The target is a Saposin B-type domain-containing protein from the copepod *Tigriopus californicus*, and the chain used here may be one domain of it. Saposin-type domains are small, largely helical folds typically held together by disulfide bonds. The outcomes below rest on computed scores of the interface, not on measured affinities, and the structures are likewise predicted.

Target sequence: MKTSAVFLLALVASTMAVPHHSNMKALSQARIDVFCDICQVLIQDLDDFITDDTTEGDILGFLENICVPLGLIGLEDICRSFIEEYGPDIIDQLVNENLSPSLLCGPQGLGICDA

The binder is a nanobody, a single antibody domain that contacts its target mainly through three loops, CDR1, CDR2 and CDR3. Residues of both chains are numbered sequentially, not by an antibody scheme.

Starting binder sequence: QVQLQESGGGLVQAGGSLRLSCAASGGKFPPFNMAWFRQAPGKAREFAAGITLGGLITDYEDSVKGRFTISRDNAKNTMYLQMNSLKPEDTAVYYCAAANKVRSSASWEESLFDYWGKGTQVTVSS

The predicted pose of the binder on its target:
């Protein structure tokens, strides 16, 4: 049994839990611009999903499945990369900061469409 | 304020090609959605092609699909329109447009664009 593999999985999970997940891991400006595009694709679905009664667990479950339909147009992988990188920040903004979903992609939220 | 300057228009024979450029200046970051609109003589200005900030989504008016290709180079703050297989009905003034709002894709209405160039004339002779 390789204990190193278990620790590597824990490190990945740990980075997903950090609110300031290191977006500074040399993400290029071109990658940030693409993430702005994918965020804008998803924001309407998020806005339609979020109500006054929506819980953090509801949002987490939604984010786990939001990328699946984008496979039909070749965007599933970039969508999954976006959710992996920004998922914890999305939850924080929508639940803890009570941010309107329409503001998520811009400077009041993730800041990726203002970069 | 973002300022837009078109170039690359001119006179070309049917079947020919042109490449339009739209240089953006005066902003800290590249504009969000950008688009080309065109206005033929005696007609309303209409959407021709659009592109999102990251280039992930492009859209075209049906009459130009397969012949026109929109692209952008954000390092140069420049948008392009490659126009192939040109027809006399492509004759128009072509306008570069840019949005300063974060909006979902697939909305290319004129009212959503905040900045406009002065236009460049494209004339396609028979």

The site combines a helical face of the target, including Asp33, Val34, Cys36, Asp37, Gln40 and Val41, with a loop segment near its C-terminus, including Cys113, Asp114 and Ala115. It therefore offers both acidic and nonpolar surface. In the starting model, CDR2 of the binder lies along the helix: Leu53, Gly54, Gly55 and Leu56 all form backbone hydrogen bonds to target Asp37, while the side chain of Leu56 sits among Val34, Asp37, Ile38 and Leu75. Each trial below is compared with the best design so far, called the parent.

Trial 1 combines P30R + F32M in CDR1 with N100I + V102I in CDR3. In the parent, Phe32 rests on target Cys113, and Val102 on Gln40 and Cys113; Pro30 and Asn100 have no lasting contact. Taken together, the four edits appear to favor binding in the prediction, by a clear margin, and the variant becomes the parent. Arg30 now forms salt bridges with target Asp33 and Asp114, Met32 reaches Asp114 as well as Cys113, and Ile102 adds Ala115 to its contacts, whereas Ile100 only grazes Ala115. Placing a positive charge near two acids is a plausible contributor, but the four effects cannot be separated.

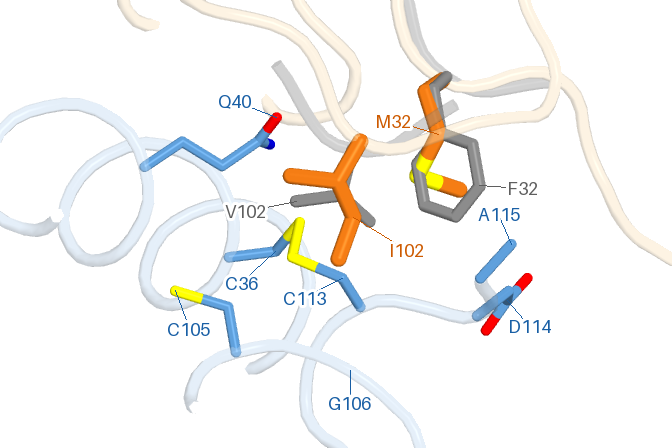
Edits V102I and F32M, with the old side chains in gray, the new ones in orange and target residues, among them Gln40, Cys113, Asp114 and Ala115, in blue. The close-ups each come from a single predicted structure, whose polar contacts are dashed; the description keeps to bonds found in a majority of the models.

Trial 2 makes one edit, S105L, in CDR3, where Ser105 has no lasting contact with the target. For the S105L variant, the predicted strength of binding persists, about level with the parent, which is retained. Leu105 does find a nonpolar neighbor in target Val41, and Met32 gains Cys36. The pose shifts, however: Ile102 leaves Cys113, and Arg103 loses its backbone hydrogen bond to Gln40. These gains and losses may roughly cancel.

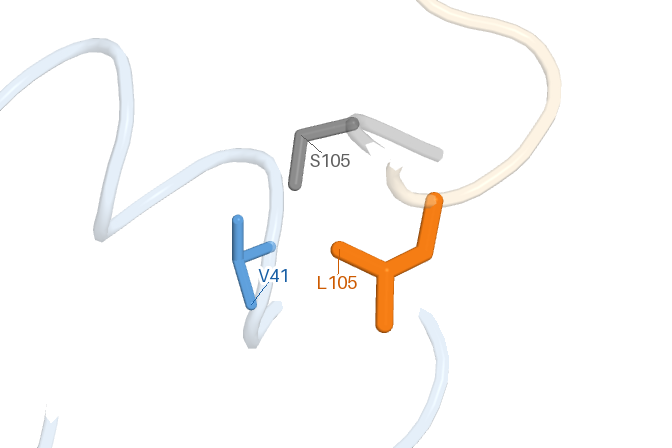
Edit S105L beside target residue Val41, with the old binder laid onto the new pose.

Trial 3 joins F29Y in CDR1, L53N + G54Y in CDR2 and I102F in CDR3. Phe29 makes no lasting contact. Leu53 lies against target Asp33 and Cys36, and both it and Gly54 form backbone hydrogen bonds to Asp37; Ile102 touches Gln40, Cys113 and Ala115. Predicted affinity of the binder for the target following the four edits, with the parent as reference, decreases sharply, and the parent stays. The model no longer places the binder reliably, so no new contacts can be read. The edits exchange a nonpolar side chain for a polar one at 53 and add considerable bulk at 54, either of which could disturb CDR2, but the trial does not show which edit is responsible.

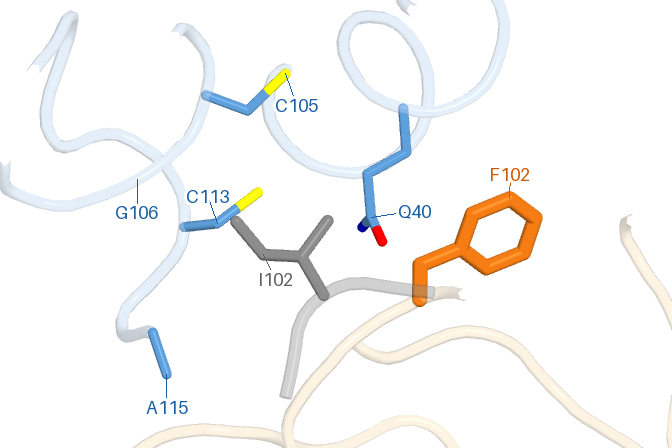
Edit I102F near target residues Gln40, Cys113 and Ala115, with the variant laid onto the earlier design's pose.

Trial 4 tests R30P in CDR1 together with I102V + R103P + A106G in CDR3. Two of these, R30P and I102V, restore starting residues. In the parent, Arg30 holds its salt bridges to target Asp33 and Asp114, Ile102 touches Gln40, Cys113 and Ala115, Arg103 has a backbone hydrogen bond to Gln40, and Ala106 makes no lasting contact. Computed for the four edits: much weaker binding to the target, so the parent is kept. The binder's placement is again too uncertain for contacts to be assigned. Losing the positive charge at 30 is one likely cost, though the other three edits may matter as much.

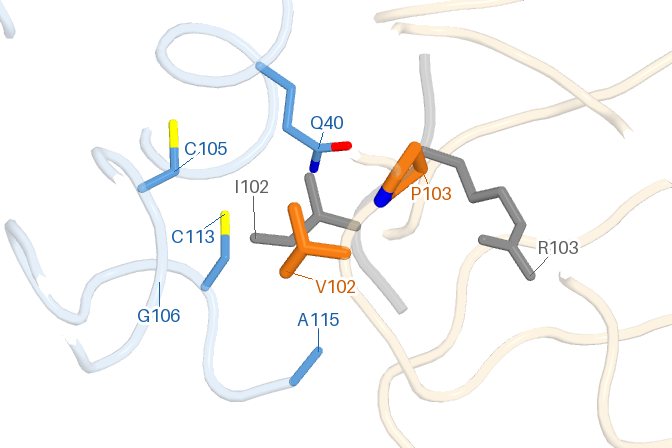
Edits I102V and R103P near target residues Gln40, Cys113 and Ala115.

Trial 5 brings back S105L, now with K28R + N33R in CDR1. None of the three parent residues, Lys28, Asn33 or Ser105, has a lasting contact. Taken as a set, the edits appear to favor binding in the prediction, again by a clear margin, and this variant is the new parent. Leu105 rests on target Val41, Arg28 just reaches Asp114, and Arg33 touches nothing steadily. Arg30 gains a hydrogen bond to the backbone of Ile112, and Met32 gains Gln40, while Ile102 leaves Cys113 and Arg103 loses its bond to Gln40. Since S105L alone is neutral in trial 2, the improvement probably depends on one or both arginines, perhaps through added positive charge facing an acidic site.

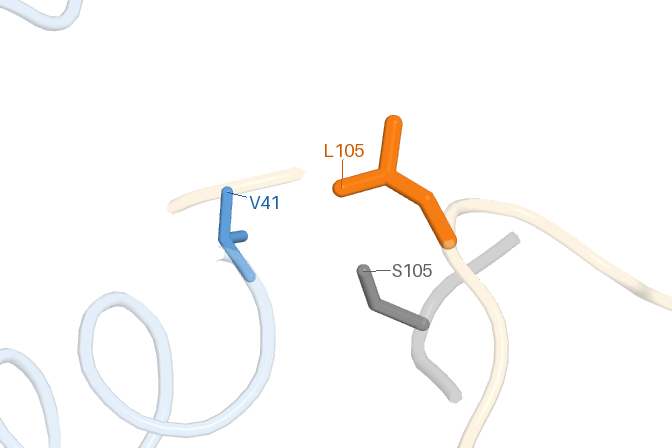
Edit S105L beside target residue Val41, in the variant that also carries K28R and N33R.

Trial 6 changes a single CDR2 residue, G54W. Gly54 has no side chain and meets the target through its backbone hydrogen bond to Asp37. For the G54W variant, the predicted strength of binding shrinks greatly, and the parent is unchanged. No dependable pose remains from which to read contacts of Trp54. The simplest inference is size: a large aromatic side chain may not fit where the backbone runs so close to the helix. This makes G54Y a credible contributor to the loss in trial 3, without proving it.

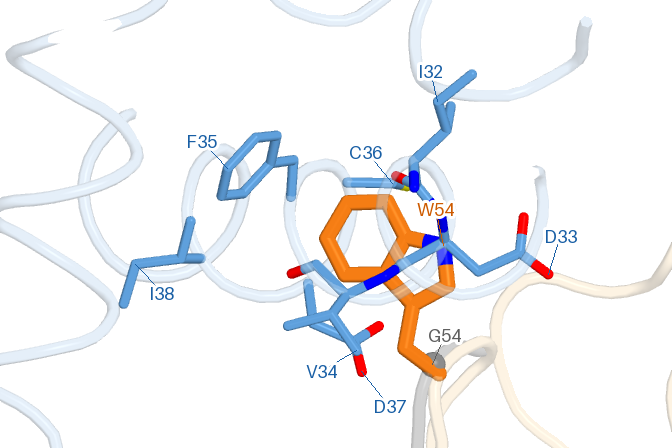
Edit G54W near target residues Asp33, Cys36 and Asp37, with the variant laid onto the earlier design's pose.

Trial 7 combines L53V + I57L in CDR2 with I102P in CDR3. Leu53 lies against target Asp33 and Cys36 and has its backbone hydrogen bond to Asp37; Ile57 has a marginal contact with Val41, and Ile102 with Gln40. Predicted affinity of the binder for the target following these edits, with the parent as reference, decreases plainly, and the parent stands. Val53 keeps Cys36 and the backbone bond but gives up Asp33. Leu57 reaches Leu75, and Pro102 touches Gln40, Cys113 and Ala115. Elsewhere, Arg30 loses its salt bridge with Asp33, and Met32 leaves Gln40 and Cys113. Those CDR1 losses may outweigh the local gains, but no single edit can be blamed.

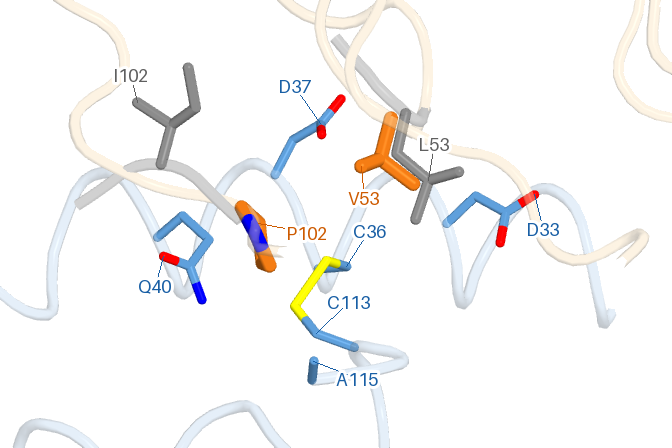
Edits L53V and I102P near target residues Asp33, Cys36, Gln40 and Cys113.

Trial 8 returns to position 53 with L53W alone, replacing the same leucine and its contacts with target Asp33, Cys36 and Asp37. Computed for L53W: weaker binding to the target, by a clear but not extreme margin, and the parent remains. Trp53 lies against Asp33 and hydrogen-bonds to it, but loses Cys36 and the backbone bond to Asp37. The pose moves, so that Ile102 gains Cys105 and Cys113, while Asn74 loses its hydrogen bond to Asp33 and Arg30 its bond to the backbone of Ile112. Tryptophan is nonpolar enough for this surface but is probably too large to keep leucine's position.

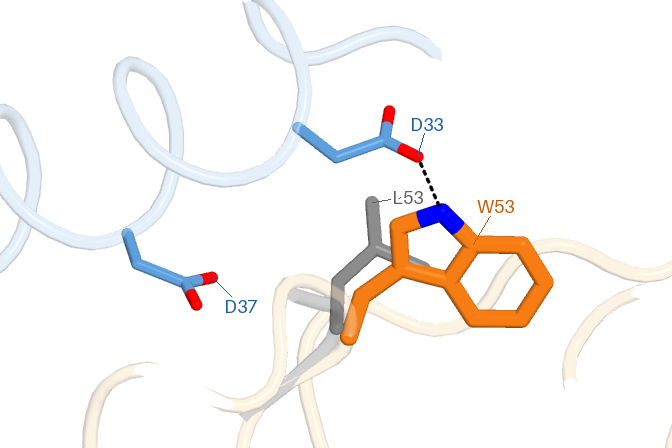
Edit L53W near target residues Asp33 and Asp37, with the old binder laid onto the new pose.

Trial 9 makes the small edit A99T at the start of CDR3, where Ala99 has no lasting contact with the target. Taken on its own, A99T appears to favor binding strongly in the prediction, and the variant becomes the parent. Thr99 does not touch the target either. The changes lie elsewhere: Arg30 settles on Gln29, Ile100 on Ala115 and Ile102 on Cys113, while Arg30 gives up its bond to the backbone of Ile112. An indirect effect on the shape of the loops is possible, but the contacts do not explain so large a gain.

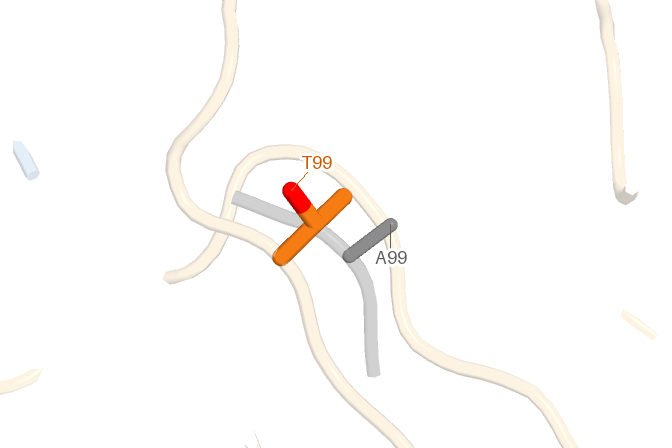
Edit A99T in the binder, with no target residue close enough to be drawn.

Trial 10 tests I57P in CDR2, where Ile57 has only slight contact with target Asp37 and Val41. For the I57P variant, the predicted strength of binding shrinks greatly, and the parent is kept. The variant has no trustworthy placement, so its contacts are unknown. Because Ile57 contributes little directly, the likelier problem is the rigid proline ring, which could distort a loop whose backbone bonds to Asp37.

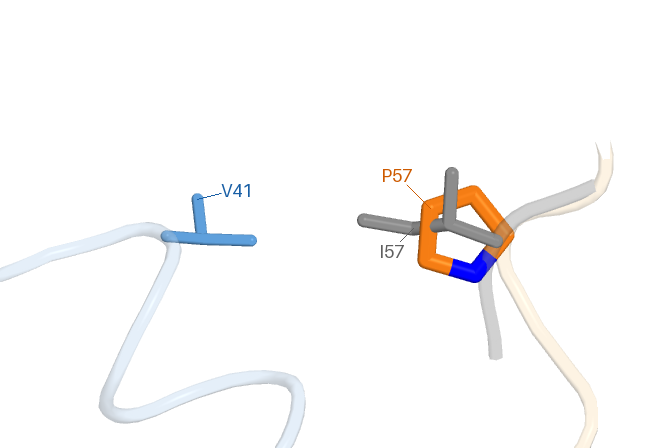
Edit I57P near target residue Val41, with the variant laid onto the earlier design's pose.

Trial 11 places proline in CDR1 through R33P; Arg33 has no lasting contact with the target. Predicted affinity of the binder for the target following R33P, with the parent as reference, decreases sharply, and the parent holds. Pro33 also touches nothing, but its neighbors rearrange. Arg28 loses its salt bridge with target Asp114, which Arg30 takes up instead, Arg30 leaves Gln29, and Met32 leaves Cys113. Proline's stiffness probably disturbs the loop that presents these residues, and a positive charge is lost as well.

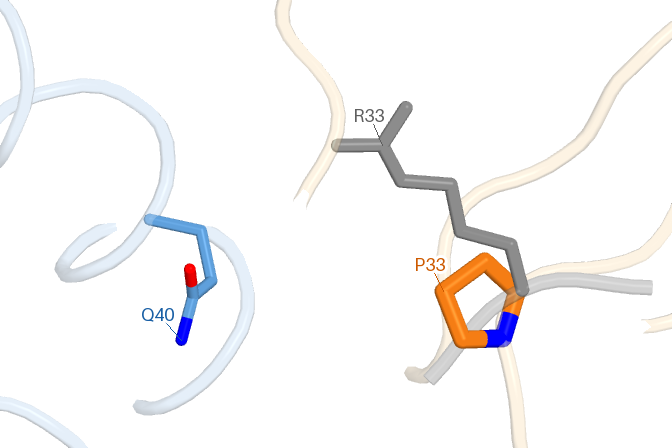
Edit R33P, with target residue Gln40 drawn.

Trial 12 tries L53K, again replacing the leucine that meets target Asp33 and Cys36 and bonds through its backbone to Asp37. Computed for L53K: much weaker binding to the target, leaving the parent in place. The contacts of Lys53 cannot be read from so uncertain a pose. Charge alone would suggest a benefit beside two aspartates, so the loss more likely reflects the need for a compact nonpolar side chain here.

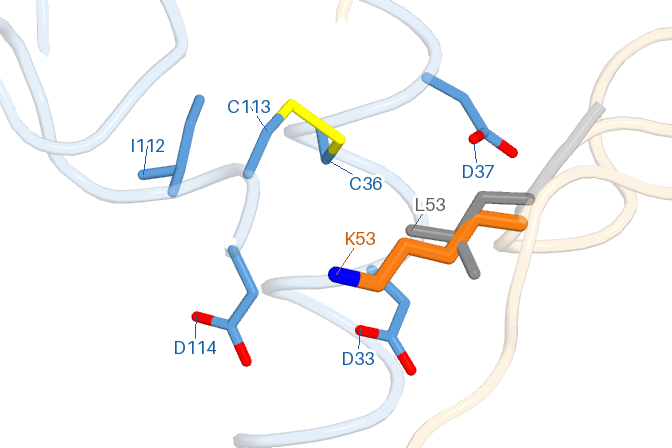
Edit L53K near target residues Asp33, Cys36 and Asp37.

Trial 13 edits three CDR2 positions, T52D + L56I + I57V. Thr52 hydrogen-bonds to target Asp37 and lies against it. Leu56 sits among Val34, Asp37, Ile38, Leu75 and Ile78 and adds a backbone bond to Asp37; Ile57 makes only slight contact. Taken as a set, these edits appear to disfavor binding strongly in the prediction, and the parent stays. No contacts can be assigned with confidence. T52D sets one negative charge against another, a likely source of repulsion, though the other two edits are not cleared.

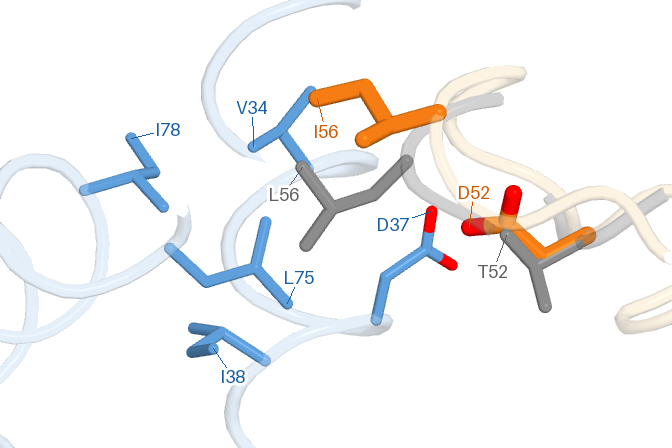
Edits L56I and T52D near target residues Val34, Asp37, Ile38, Leu75 and Ile78, with the variant laid onto the earlier design's pose.

Trial 14 replaces the CDR3 leucine introduced earlier, through L105N. In the current parent, Leu105 no longer has a lasting contact with the target. For the L105N variant, the predicted strength of binding shrinks greatly, and the parent is retained. Asn105 makes no lasting contact either; the recorded losses are Arg30 from Gln29 and Leu56 from Ile78. These seem too modest to account for the size of the drop. Polarity is not a sufficient explanation, since serine performs about as well as leucine in trial 2, in an earlier parent.

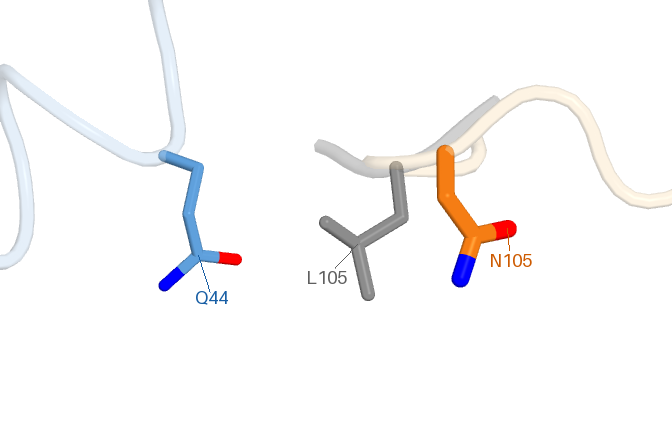
Edit L105N, with target residue Gln44 drawn.

Trial 15 examines position 52 alone with T52R, replacing the threonine that hydrogen-bonds to target Asp37 and lies against it. Predicted affinity of the binder for the target following T52R, with the parent as reference, decreases sharply, so the parent is unchanged. The pose is too unsure to show what Arg52 touches. Its charge should suit Asp37, which makes its much greater size the more probable difficulty.

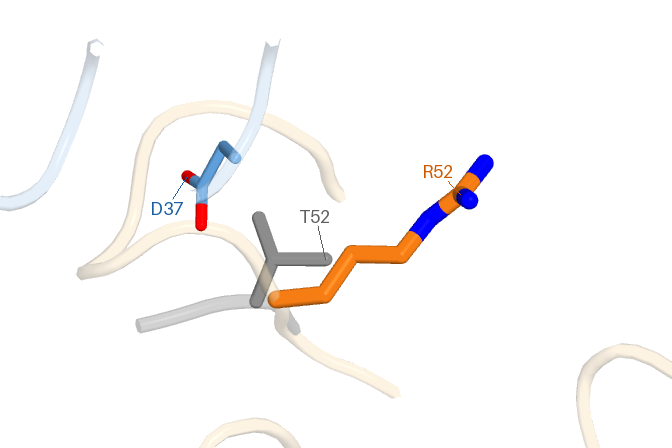
Edit T52R near target residue Asp37, with the variant laid onto the earlier design's pose.

Trial 16 joins R28K in CDR1 with I100T + I102L + S104R in CDR3. Arg28 forms a salt bridge with target Asp114, Ile100 rests on Ala115, Ile102 on Gln40 and Cys113, and Ser104 only grazes Gln40 and Gln44. Computed for the four edits: much weaker binding to the target, and the parent remains. Lys28 loses the salt bridge, which Arg30 now makes with Asp114 while leaving Ala115. Thr100 has only a faint contact with Ala115, Leu102 keeps both of its partners, and Arg104 settles on Gln44. The weakened contacts at 28 and 100 are plausible costs, but the edits remain entangled.

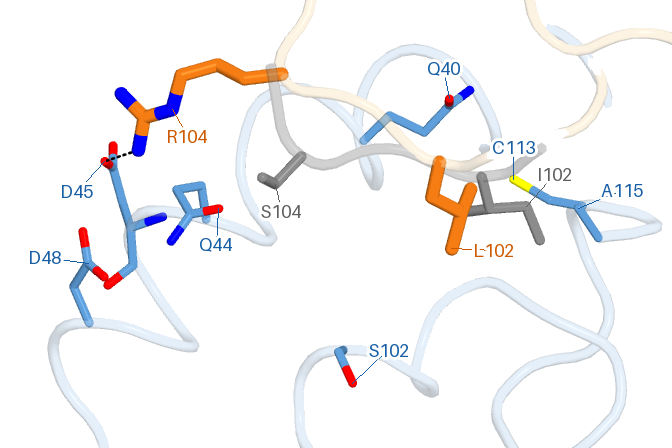
Edits I102L and S104R near target residues Gln40, Gln44, Cys113 and Ala115.

Trial 17 makes the CDR3 edit R103Y, where Arg103 has only a marginal contact with target Gln40. Taken on its own, R103Y appears to be binding-neutral in the prediction, and the parent is kept. Tyr103 grazes Gln40 and Ile43. A position with so little contact before and after may simply have little influence.

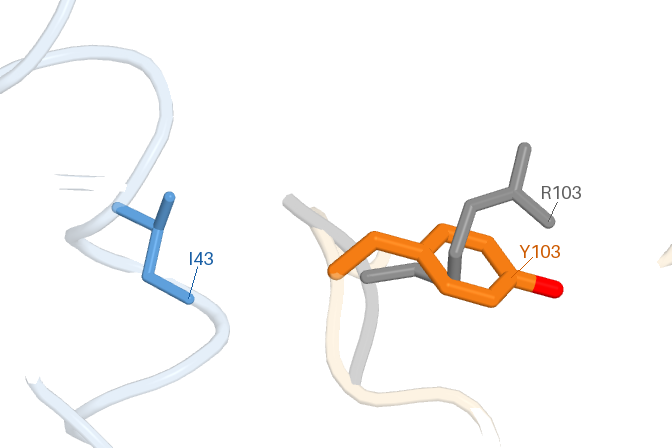
Edit R103Y near target residue Ile43.

The best design overall is thus the variant from trial 9, predicted to bind far better than the starting binder. It carries K28R, P30R, F32M, N33R, A99T, N100I, V102I and S105L.

Final binder sequence: QVQLQESGGGLVQAGGSLRLSCAASGGRFRPMRMAWFRQAPGKAREFAAGITLGGLITDYEDSVKGRFTISRDNAKNTMYLQMNSLKPEDTAVYYCAATIKIRSLASWEESLFDYWGKGTQVTVSS

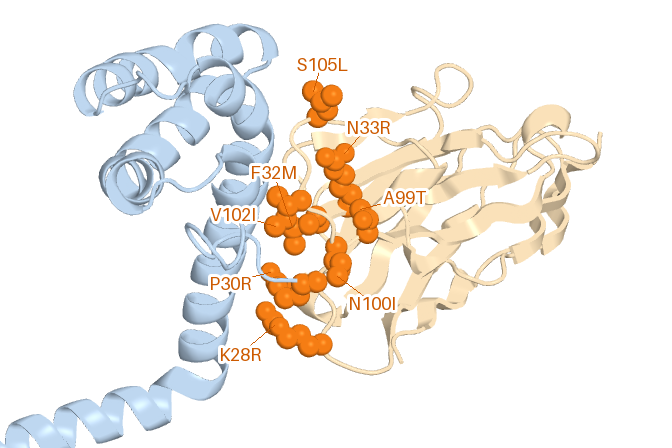
The whole final complex, with the target in pale blue, the binder in pale orange and the side chains that differ from the start as orange spheres.

What the predictions favor is, first, a CDR2 that stays close to the helix around target Asp37. Position 53 favors leucine: tryptophan and lysine each lose ground alone, and valine and asparagine appear only in losing combinations. Position 54 favors glycine, since tryptophan alone is strongly disfavored. Position 52 favors the small, polar threonine over arginine, and probably over aspartate, which is tested only in company. Leu56 fills the nonpolar patch around Val34, Ile38, Leu75 and Ile78, but its replacement is never isolated.

CDR1 is favored when it carries positive charge toward Asp33 and Asp114, with arginine at 28 and 30, although neither is tested alone. Arg33 touches nothing steadily, yet proline there is strongly disfavored, as it is at 57. In CDR3, isoleucine at 100 and 102 suits the nonpolar surface near Cys113 and Ala115, again with only combined evidence. Threonine at 99 is strongly favored for reasons the contacts do not reveal, and asparagine at 105 is best avoided, while position 103 tolerates tyrosine. The predictions therefore favor arginines facing the acids, compact nonpolar side chains against the helix and the C-terminal loop, and a CDR2 free of added bulk at 52 and 54 and of proline at 57.